The starting design is an 80-residue minibinder that lays its second and third helices and its N-terminal loop against the target, a bacterial GxxExxY protein. All structures and binding outcomes described here are computational estimates, and none has been measured.

Target sequence: MTENELSNKVIGVAIELHRVLGPGLLESAYENALAYELREIGLNVMQQVPMPFIYKEVKLDVGYRIDLLIEDKILIEVKSVEALAPVHFAQVLTYLNLSDLKLGLLLNFNTKLLKDGIHRVINNL

Starting binder sequence: MKIDMTYEEVSEIIFRLLRKARKGEATKDDFILLAILLIYASEAYEGGQFIDEDGNPLSKEDIMELPKEYFELYEEAQRR

A model of the two together, with the target as the first chain:
Amino acid sequence: MTENELSNKVIGVAIELHRVLGPGLLESAYENALAYELREIGLNVMQQVPMPFIYKEVKLDVGYRIDLLIEDKILIEVKSVEALAPVHFAQVLTYLNLSDLKLGLLLNFNTKLLKDGIHRVINNL
Amino acid sequence: MKIDMTYEEVSEIIFRLLRKARKGEATKDDFILLAILLIYASEAYEGGQFIDEDGNPLSKEDIMELPKEYFELYEEAQRR
């Protein structure tokens, strides 16, 4: 399954999940529900995947964890915030670089319609 | 996030990497470190502890604007 085919499946599940649950829950509620529903359709889902980073002379204990990693091909960052900021997109891009993946989804569930909270982040470097 | 550096050291690295990226010379690792430090600065900001190249305190607005520039520079690098 290609990254694009996989992301379309994930988006479809997320839209239906958001229709059922509505906005305003904690991020962990959406993350766990999305992981459950994706596993129910037979996808391999890892949650809270550690992303260690050591850069030359800089000692960083960053504590980064990918919310959801799907089929080892795409990653998902789940938000439930009033508004996304550029730092959220930078974080997803960092995860893509550290994991050598090309496609991530930044999903903000605190929206009236989930389609307005779906953002694709692409890493071609 | 735990970084074994002073706020002044973090600031120096941020602007060094931004200058590199603005020249089109930043590597993938440079962009990773820049993003990490910008996220750190955004989370740790309490008022004036981060400085610009001239040693002047960065405002909240300055800190929030740097990730926008980061993203624009990254997109430019992807097109090269």
């Amino acid at each position: 399954m290609t990254e694009n085919e996989l992301s379309n499946k994930v988006i479809g599940v997320a839209i239906e999940l958001h229709r059922v649950l509505g906005p305003g829950l904690l991020e962990s509620a959406y993350e766990n529900a999305l992981a459950y529903e994706l596993r129910e359709i037979g996808l391999n889902v890892m949650q809270q995947v550690p992303m260690p980073f050591i850069y030359k002379e800089v000692k960083l204990d960053v504590g980064y964890r990918i919310d959801l990693l799907i089929e080892d091909k795409i990653l998902i960052e789940v938000k439930s915030v009033e508004a996304l900021a550029p730092v959220h997109f930078a974080q997803v891009l960092t995860y893509l670089n550290l994991s050598d993946l090309k496609l991530g989804l930044l999903l903000n569930f605190n929206t009236k319609l989930l389609k307005d909270g779906i953002h694709r982040v692409i890493n071609n470097l | 996030m735990k970084i074994d550096m002073t706020y002044e050291e973090v600031s120096e690295i941020i602007f060094r990497l931004l200058r590199k990226a603005r020249k089109g010379e930043a590597t993938k690792d440079d962009f990773i470190l820049l993003a990490i430090l910008l996220i750190y600065a955004s989370e740790a900001y309490e008022g004036g502890q981060f400085i610009d190249e001239d040693g002047n305190p960065l405002s909240k607005e300055d800190i929030m604007e740097l990730p926008k520039e980061y993203f624009e520079l990254y997109e430019e690098a992807q097109r090269r």

The binder's N-terminal loop runs beside target Leu60 to Tyr64, with a backbone hydrogen bond from Lys2 to target Asp61. On helix 2, Ile32, Leu33, Ile36 and Ile39 cover a largely hydrophobic target surface that includes Phe53, Tyr55, Leu60 and Val87, while binder Lys28 pairs with target Asp100. Helix 3 follows the target helix from Pro86 to Asn97 and reaches the target's C-terminal tail.

## Step 1: Y70D

Binding after Y70D is predicted to be weaker. Tyr70, on binder helix 3, rests against target Ala90 and Leu93. The variant cannot be placed reliably, but a short, charged aspartate is probably a poor partner for these nonpolar residues. Tyrosine stays.

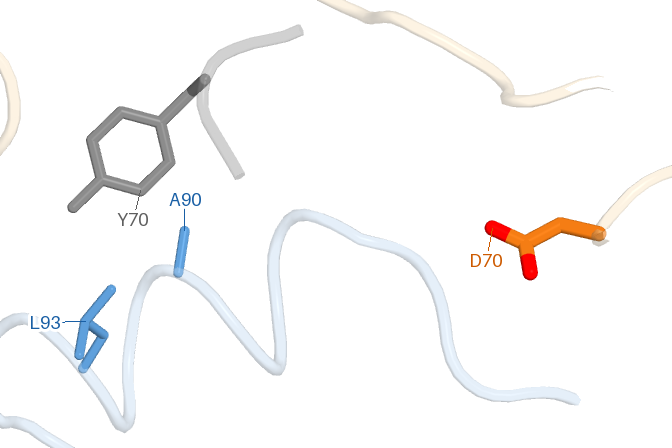
Y70D, laid onto the earlier design's pose, with the old side chain in gray, the new one in orange and target Ala90 and Leu93 in blue. The close-ups each come from a single predicted structure, whose polar contacts are dashed; the text follows the consensus of the predictions, so the two can differ.

## Step 2: I36V

The I36V variant, modelled with the target, seemingly binds about as well as the starting design. Ile36 on helix 2 meets target Phe53, Leu60 and Tyr64. Valine keeps the branched, hydrophobic character, which may suffice, although its placement is uncertain. The replacement is not kept.

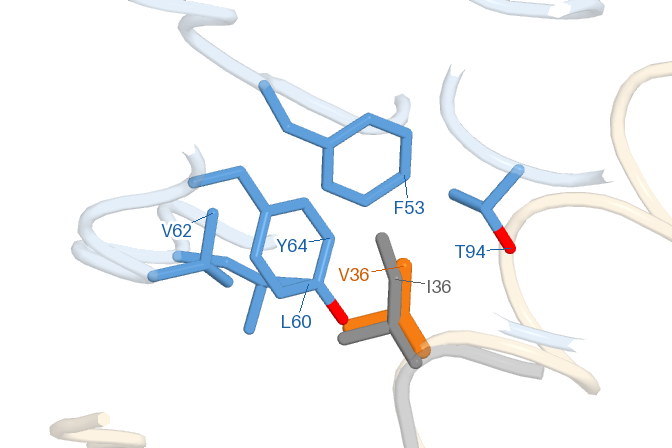
I36V among target Phe53, Leu60, Val62, Tyr64 and Thr94.

## Step 3: I3V

For the I3V variant, the predicted strength of binding persists. Ile3, in the binder's N-terminal loop, leans on target Leu60. No dependable structure shows what valine does there, but the lost methyl group appears to matter little. Ile3 remains.

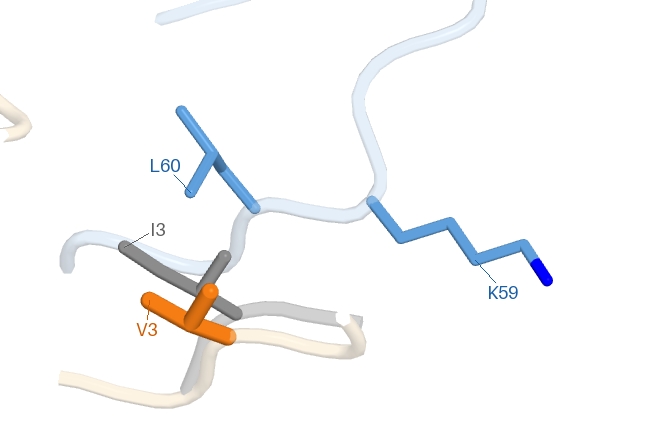
I3V beside target Lys59 and Leu60.

## Step 4: L33T

Binding after L33T is computed to be about the same. Leu33 on helix 2 touches target Tyr55 and Val58, whereas the smaller, more polar threonine reaches only Tyr55. The Val58 contact thus seems dispensable, though the design keeps leucine.

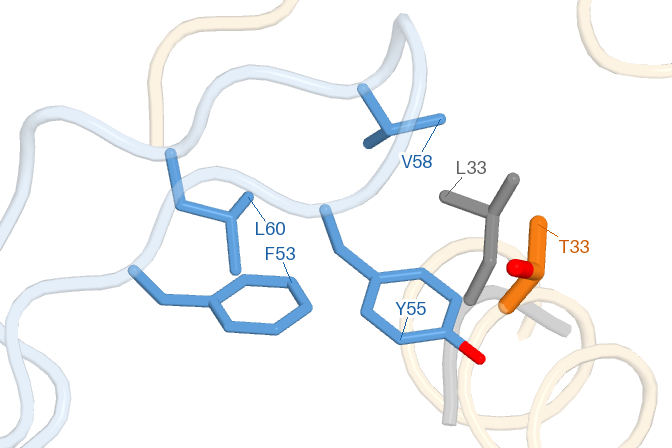
L33T near target Phe53, Tyr55, Val58 and Leu60.

## Step 5: I39M

Modelled in complex, the I39M variant seems no different as a binder. Ile39 on helix 2 lies against target Val87 and Gln91. Flexible methionine may supply similar nonpolar bulk, but its position is not well defined, and it is not adopted.

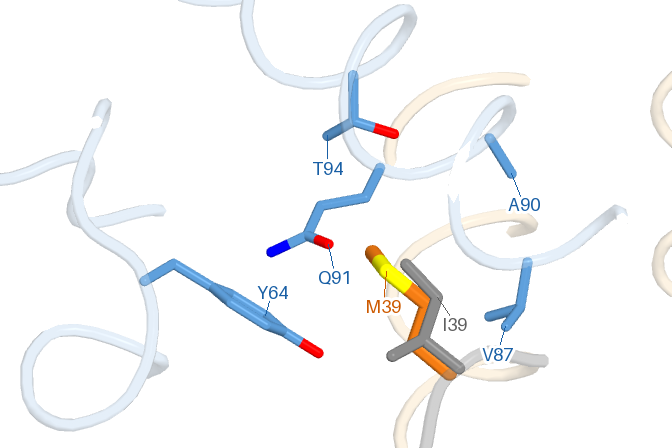
I39M with target Tyr64, Val87, Ala90, Gln91 and Thr94.

## Step 6: K28N

For the K28N variant, the expected strength of binding shrinks. Lys28 on helix 2 lies along target Asn97 and forms a salt bridge with target Asp100. Asparagine is shorter and uncharged, so loss of that pairing is a likely cause, although the variant's geometry is uncertain. Lysine is retained.

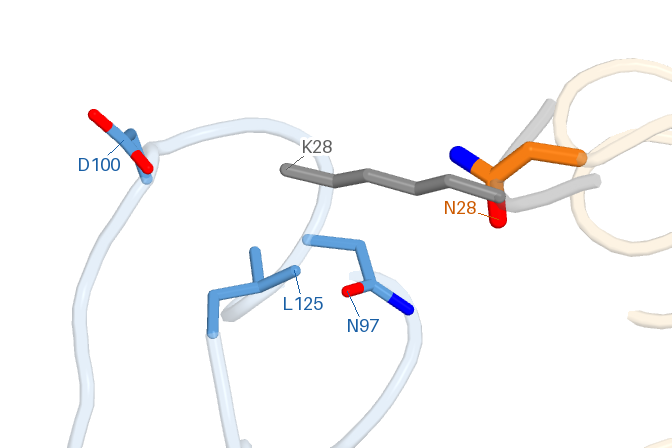
K28N near target Asn97, Asp100 and Leu125.

## Step 7: A77T

Predicted binding after A77T is essentially unchanged. Ala77 on helix 3 only grazes target Leu125, and threonine makes no consistent contact. The position seems too peripheral for this small change to matter, and alanine stays.

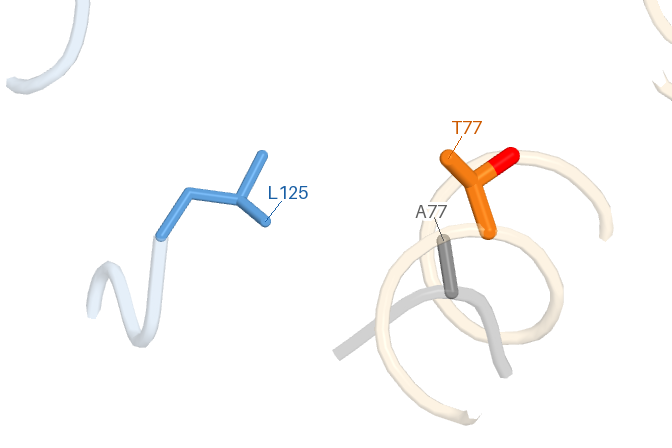
A77T beside target Leu125.

## Step 8: I3L

The modelled I3L variant appears to bind much as the starting design does. Leucine, branched differently from isoleucine, loosens the binder loop's contact with target Leu60 to a light touch. As with valine, close packing here seems unimportant. The starting design remains the best design so far.

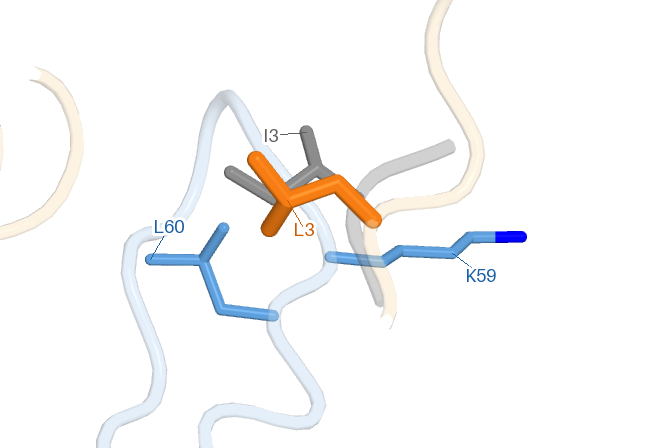
I3L beside target Lys59 and Leu60.

## Step 9: F71L

For the F71L variant, the predicted strength of binding grows greatly. Phe71 on helix 3 contacts target Phe89, while leucine sits against Pro86, Phe89 and Ala90 together. Elsewhere, binder Phe31 gains contact with target Leu125, and binder Tyr70 loses contact with target Leu93.

A compact, branched side chain plausibly fits between these turns of the target helix better than a broad, rigid ring, allowing the binder to settle differently. F71L is carried forward.

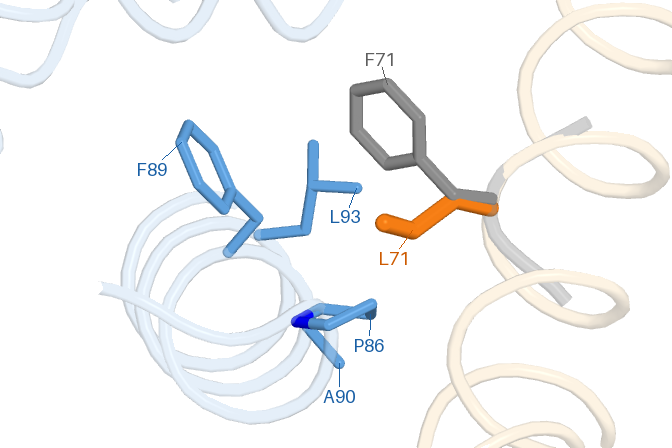
F71L against target Pro86, Phe89, Ala90 and Leu93.

## Step 10: S42Y

Binding after S42Y is predicted to be about equal to that of the best design so far. Ser42 on helix 2 scarcely reaches target Val87, and tyrosine makes a fuller contact with it. The added packing brings no evident benefit, so serine stays.

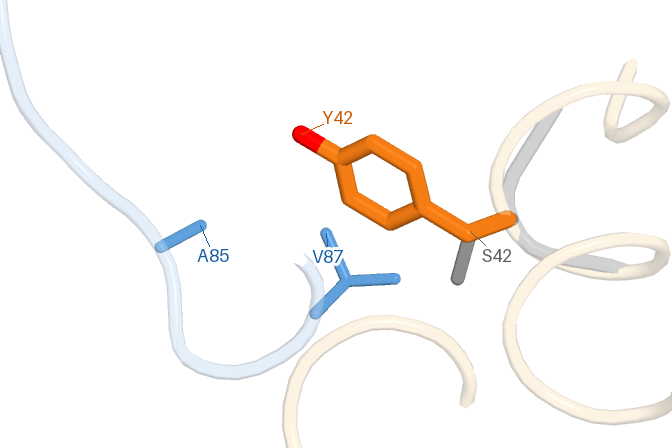
S42Y near target Ala85 and Val87.

## Step 11: Y70F

The Y70F variant, modelled with the target, is seemingly a weaker binder. Both rings rest on target Ala90, so the local contact does not explain the result. Farther away, binder Asp30 loses its hydrogen bond to target Tyr55, and binder Ile36 parts from target Val62.

Removing the hydroxyl may shift how the binder sits. Since aspartate also fares worse here, the position appears to prefer the complete tyrosine side chain, which is retained.

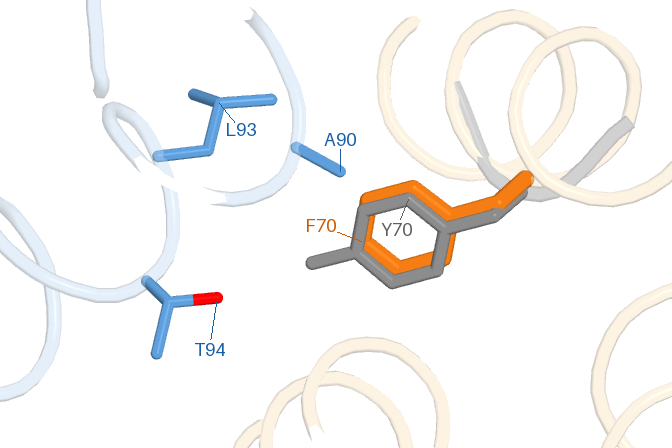
Y70F with target Ala90, Leu93 and Thr94.

## Step 12: P67L

For the P67L variant, the computed strength of binding grows. Pro67 on helix 3 touches target Pro86 and Val87, and leucine keeps only Val87. The gains lie elsewhere: binder Met64 meets target Pro86, binder Ile39 reaches target Ala90, and binder Ile36 exchanges target Val62 for Thr94.

Proline constrains the backbone, so a helix-favoring leucine may let both binder helices adjust against the target. P67L joins F71L in the best design so far.

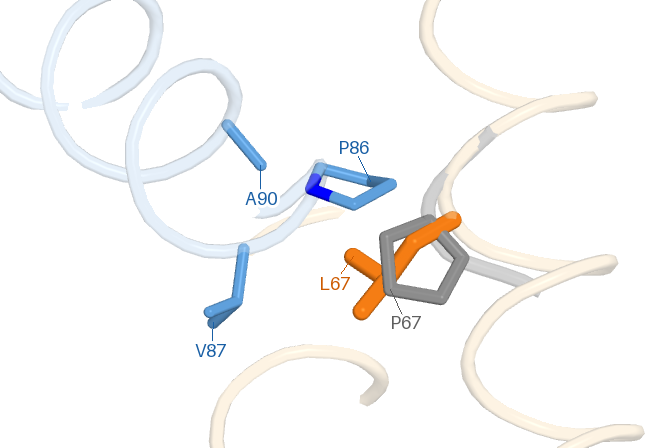
P67L beside target Pro86, Val87 and Ala90.

## Step 13: I32H

Binding after I32H is predicted to be far weaker. Ile32 on helix 2 is seated against target Phe53 and Asn97, whereas histidine leaves Phe53 and only brushes Asn97. Binder Lys28 loses both its contact with target Asn97 and its salt bridge to Asp100, and binder Phe31 leaves target Leu125.

New contacts from binder Met64, Leu67 and Gln78 do not compensate. A polar, flat ring probably suits this hydrophobic site poorly and unsettles its neighbors. Ile32 is kept.

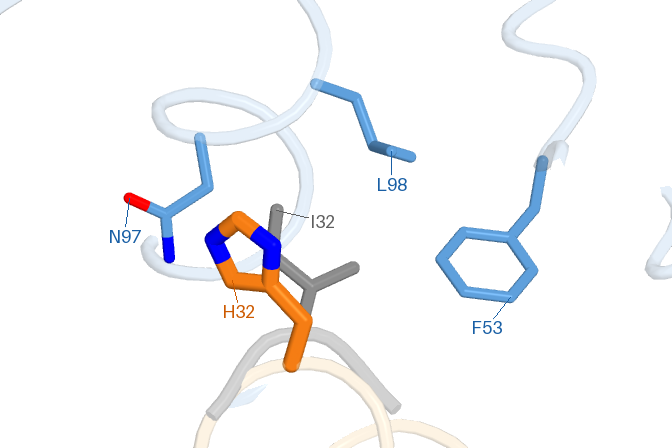
I32H with target Phe53, Asn97 and Leu98.

## Step 14: S42Y with Leu67 present

Modelled on the design that now carries Leu67, the S42Y variant again seems no different as a binder. Tyrosine once more firms up the marginal contact with target Val87, and binder Met64 picks up target Ala85. Extra contact in this area apparently adds little in either background, and Ser42 remains.

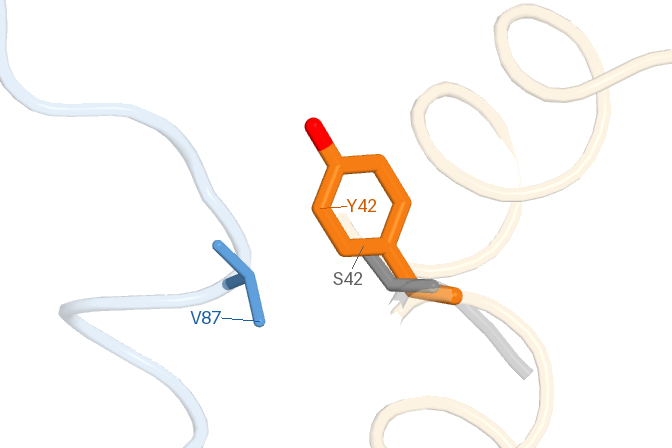
S42Y beside target Val87.

## Step 15: I39V

For the I39V variant, the predicted strength of binding falls. Binder Ile39 by now spans target Tyr64, Val87, Ala90 and Gln91, and valine retains only Val87. Methionine is tolerated here in the starting design, which suggests that sufficient reach matters more than exact shape. Isoleucine stays.

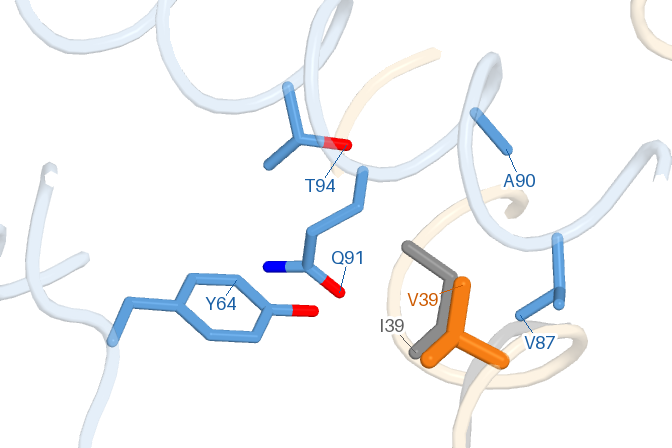
I39V among target Tyr64, Val87, Ala90, Gln91 and Thr94.

## Step 16: L71F

Binding after L71F is computed to be far weaker. The restored phenylalanine touches target Pro86, Phe89 and Ala90, as leucine does, and adds Leu93. Binder Leu67 and Gln78 also gain contacts, with target Pro86 and Asn124 respectively. However, binder Phe31, Lys68 and Tyr70 lose their respective target partners Leu125, Pro86 and Ala90.

The larger ring seems to make its own contacts at the expense of the surrounding fit. This agrees with step 9, and Leu71 is retained.

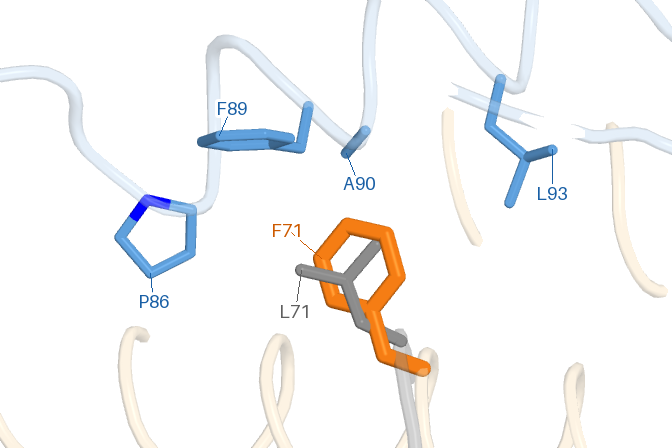
L71F against target Pro86, Phe89, Ala90 and Leu93.

## Step 17: D29E

The modelled D29E variant appears to bind about as well as the best design so far. Asp29 on helix 2 is by now only just in contact with target Tyr55. Glutamate carries the same charge on a longer chain and lies against that residue, without apparent advantage. It is not adopted.

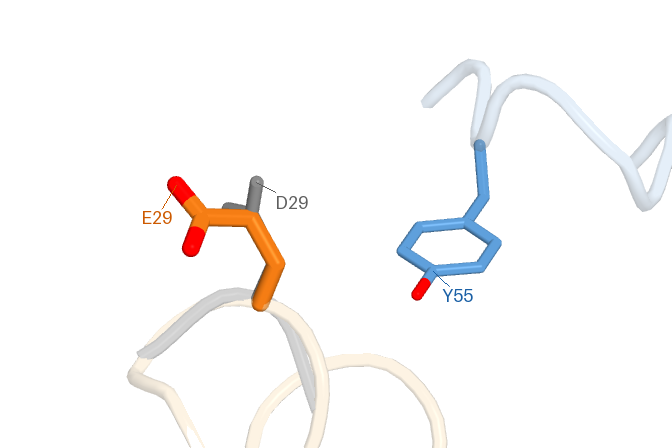
D29E beside target Tyr55.

## Step 18: K68L

For the K68L variant, the expected strength of binding holds. Lysine and leucine at this helix 3 position both contact target Pro86, suggesting that the contact relies on the aliphatic part of the side chain and needs no charge. Lys68 stays.

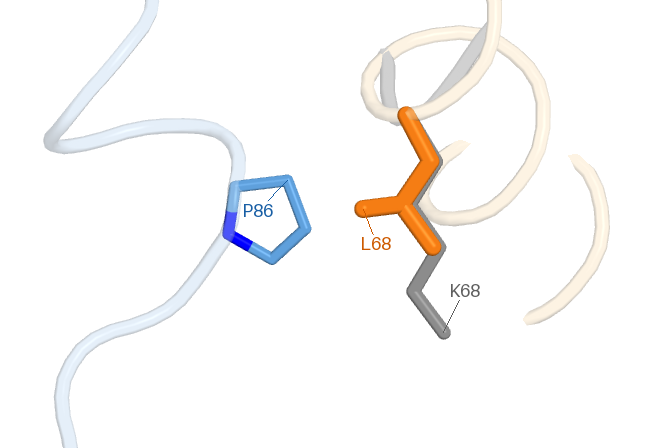
K68L beside target Pro86.

## The final design and the target's preferences

The best design overall carries F71L and P67L. It is predicted to bind far more strongly than the starting design, and its interface is modelled with confidence.

Final binder sequence: MKIDMTYEEVSEIIFRLLRKARKGEATKDDFILLAILLIYASEAYEGGQFIDEDGNPLSKEDIMELLKEYLELYEEAQRR

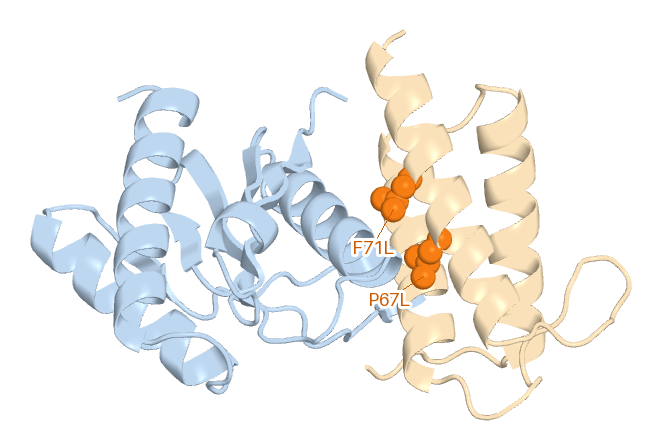
The whole final complex, with the target in pale blue, the binder in pale orange and the changed side chains, Leu67 and Leu71, as orange spheres.

On binder helix 3, the predictions favor leucine at position 71, fitted against target Pro86, Phe89 and Ala90, and leucine over proline at position 67, beside target Val87. They also favor tyrosine at position 70, over target Ala90 and Leu93. On helix 2, they favor hydrophobic Ile32 against target Phe53, Lys28 within reach of target Asp100, and a nonpolar side chain larger than valine at position 39.

The modelled interface also includes hydrogen bonds from binder Lys2, Glu43, Tyr74 and Gln78, whose importance is untested. Binder positions 3, 29, 33, 36, 42, 68 and 77 accept the replacements tried with little predicted effect.

The predictions argue most strongly against phenylalanine at binder position 71 and histidine at 32, and also against asparagine at 28, valine at 39, and aspartate or phenylalanine at 70. Overall, they favor aliphatic side chains sized to let both helices sit against the target together, with Tyr70 and the salt bridge preserved.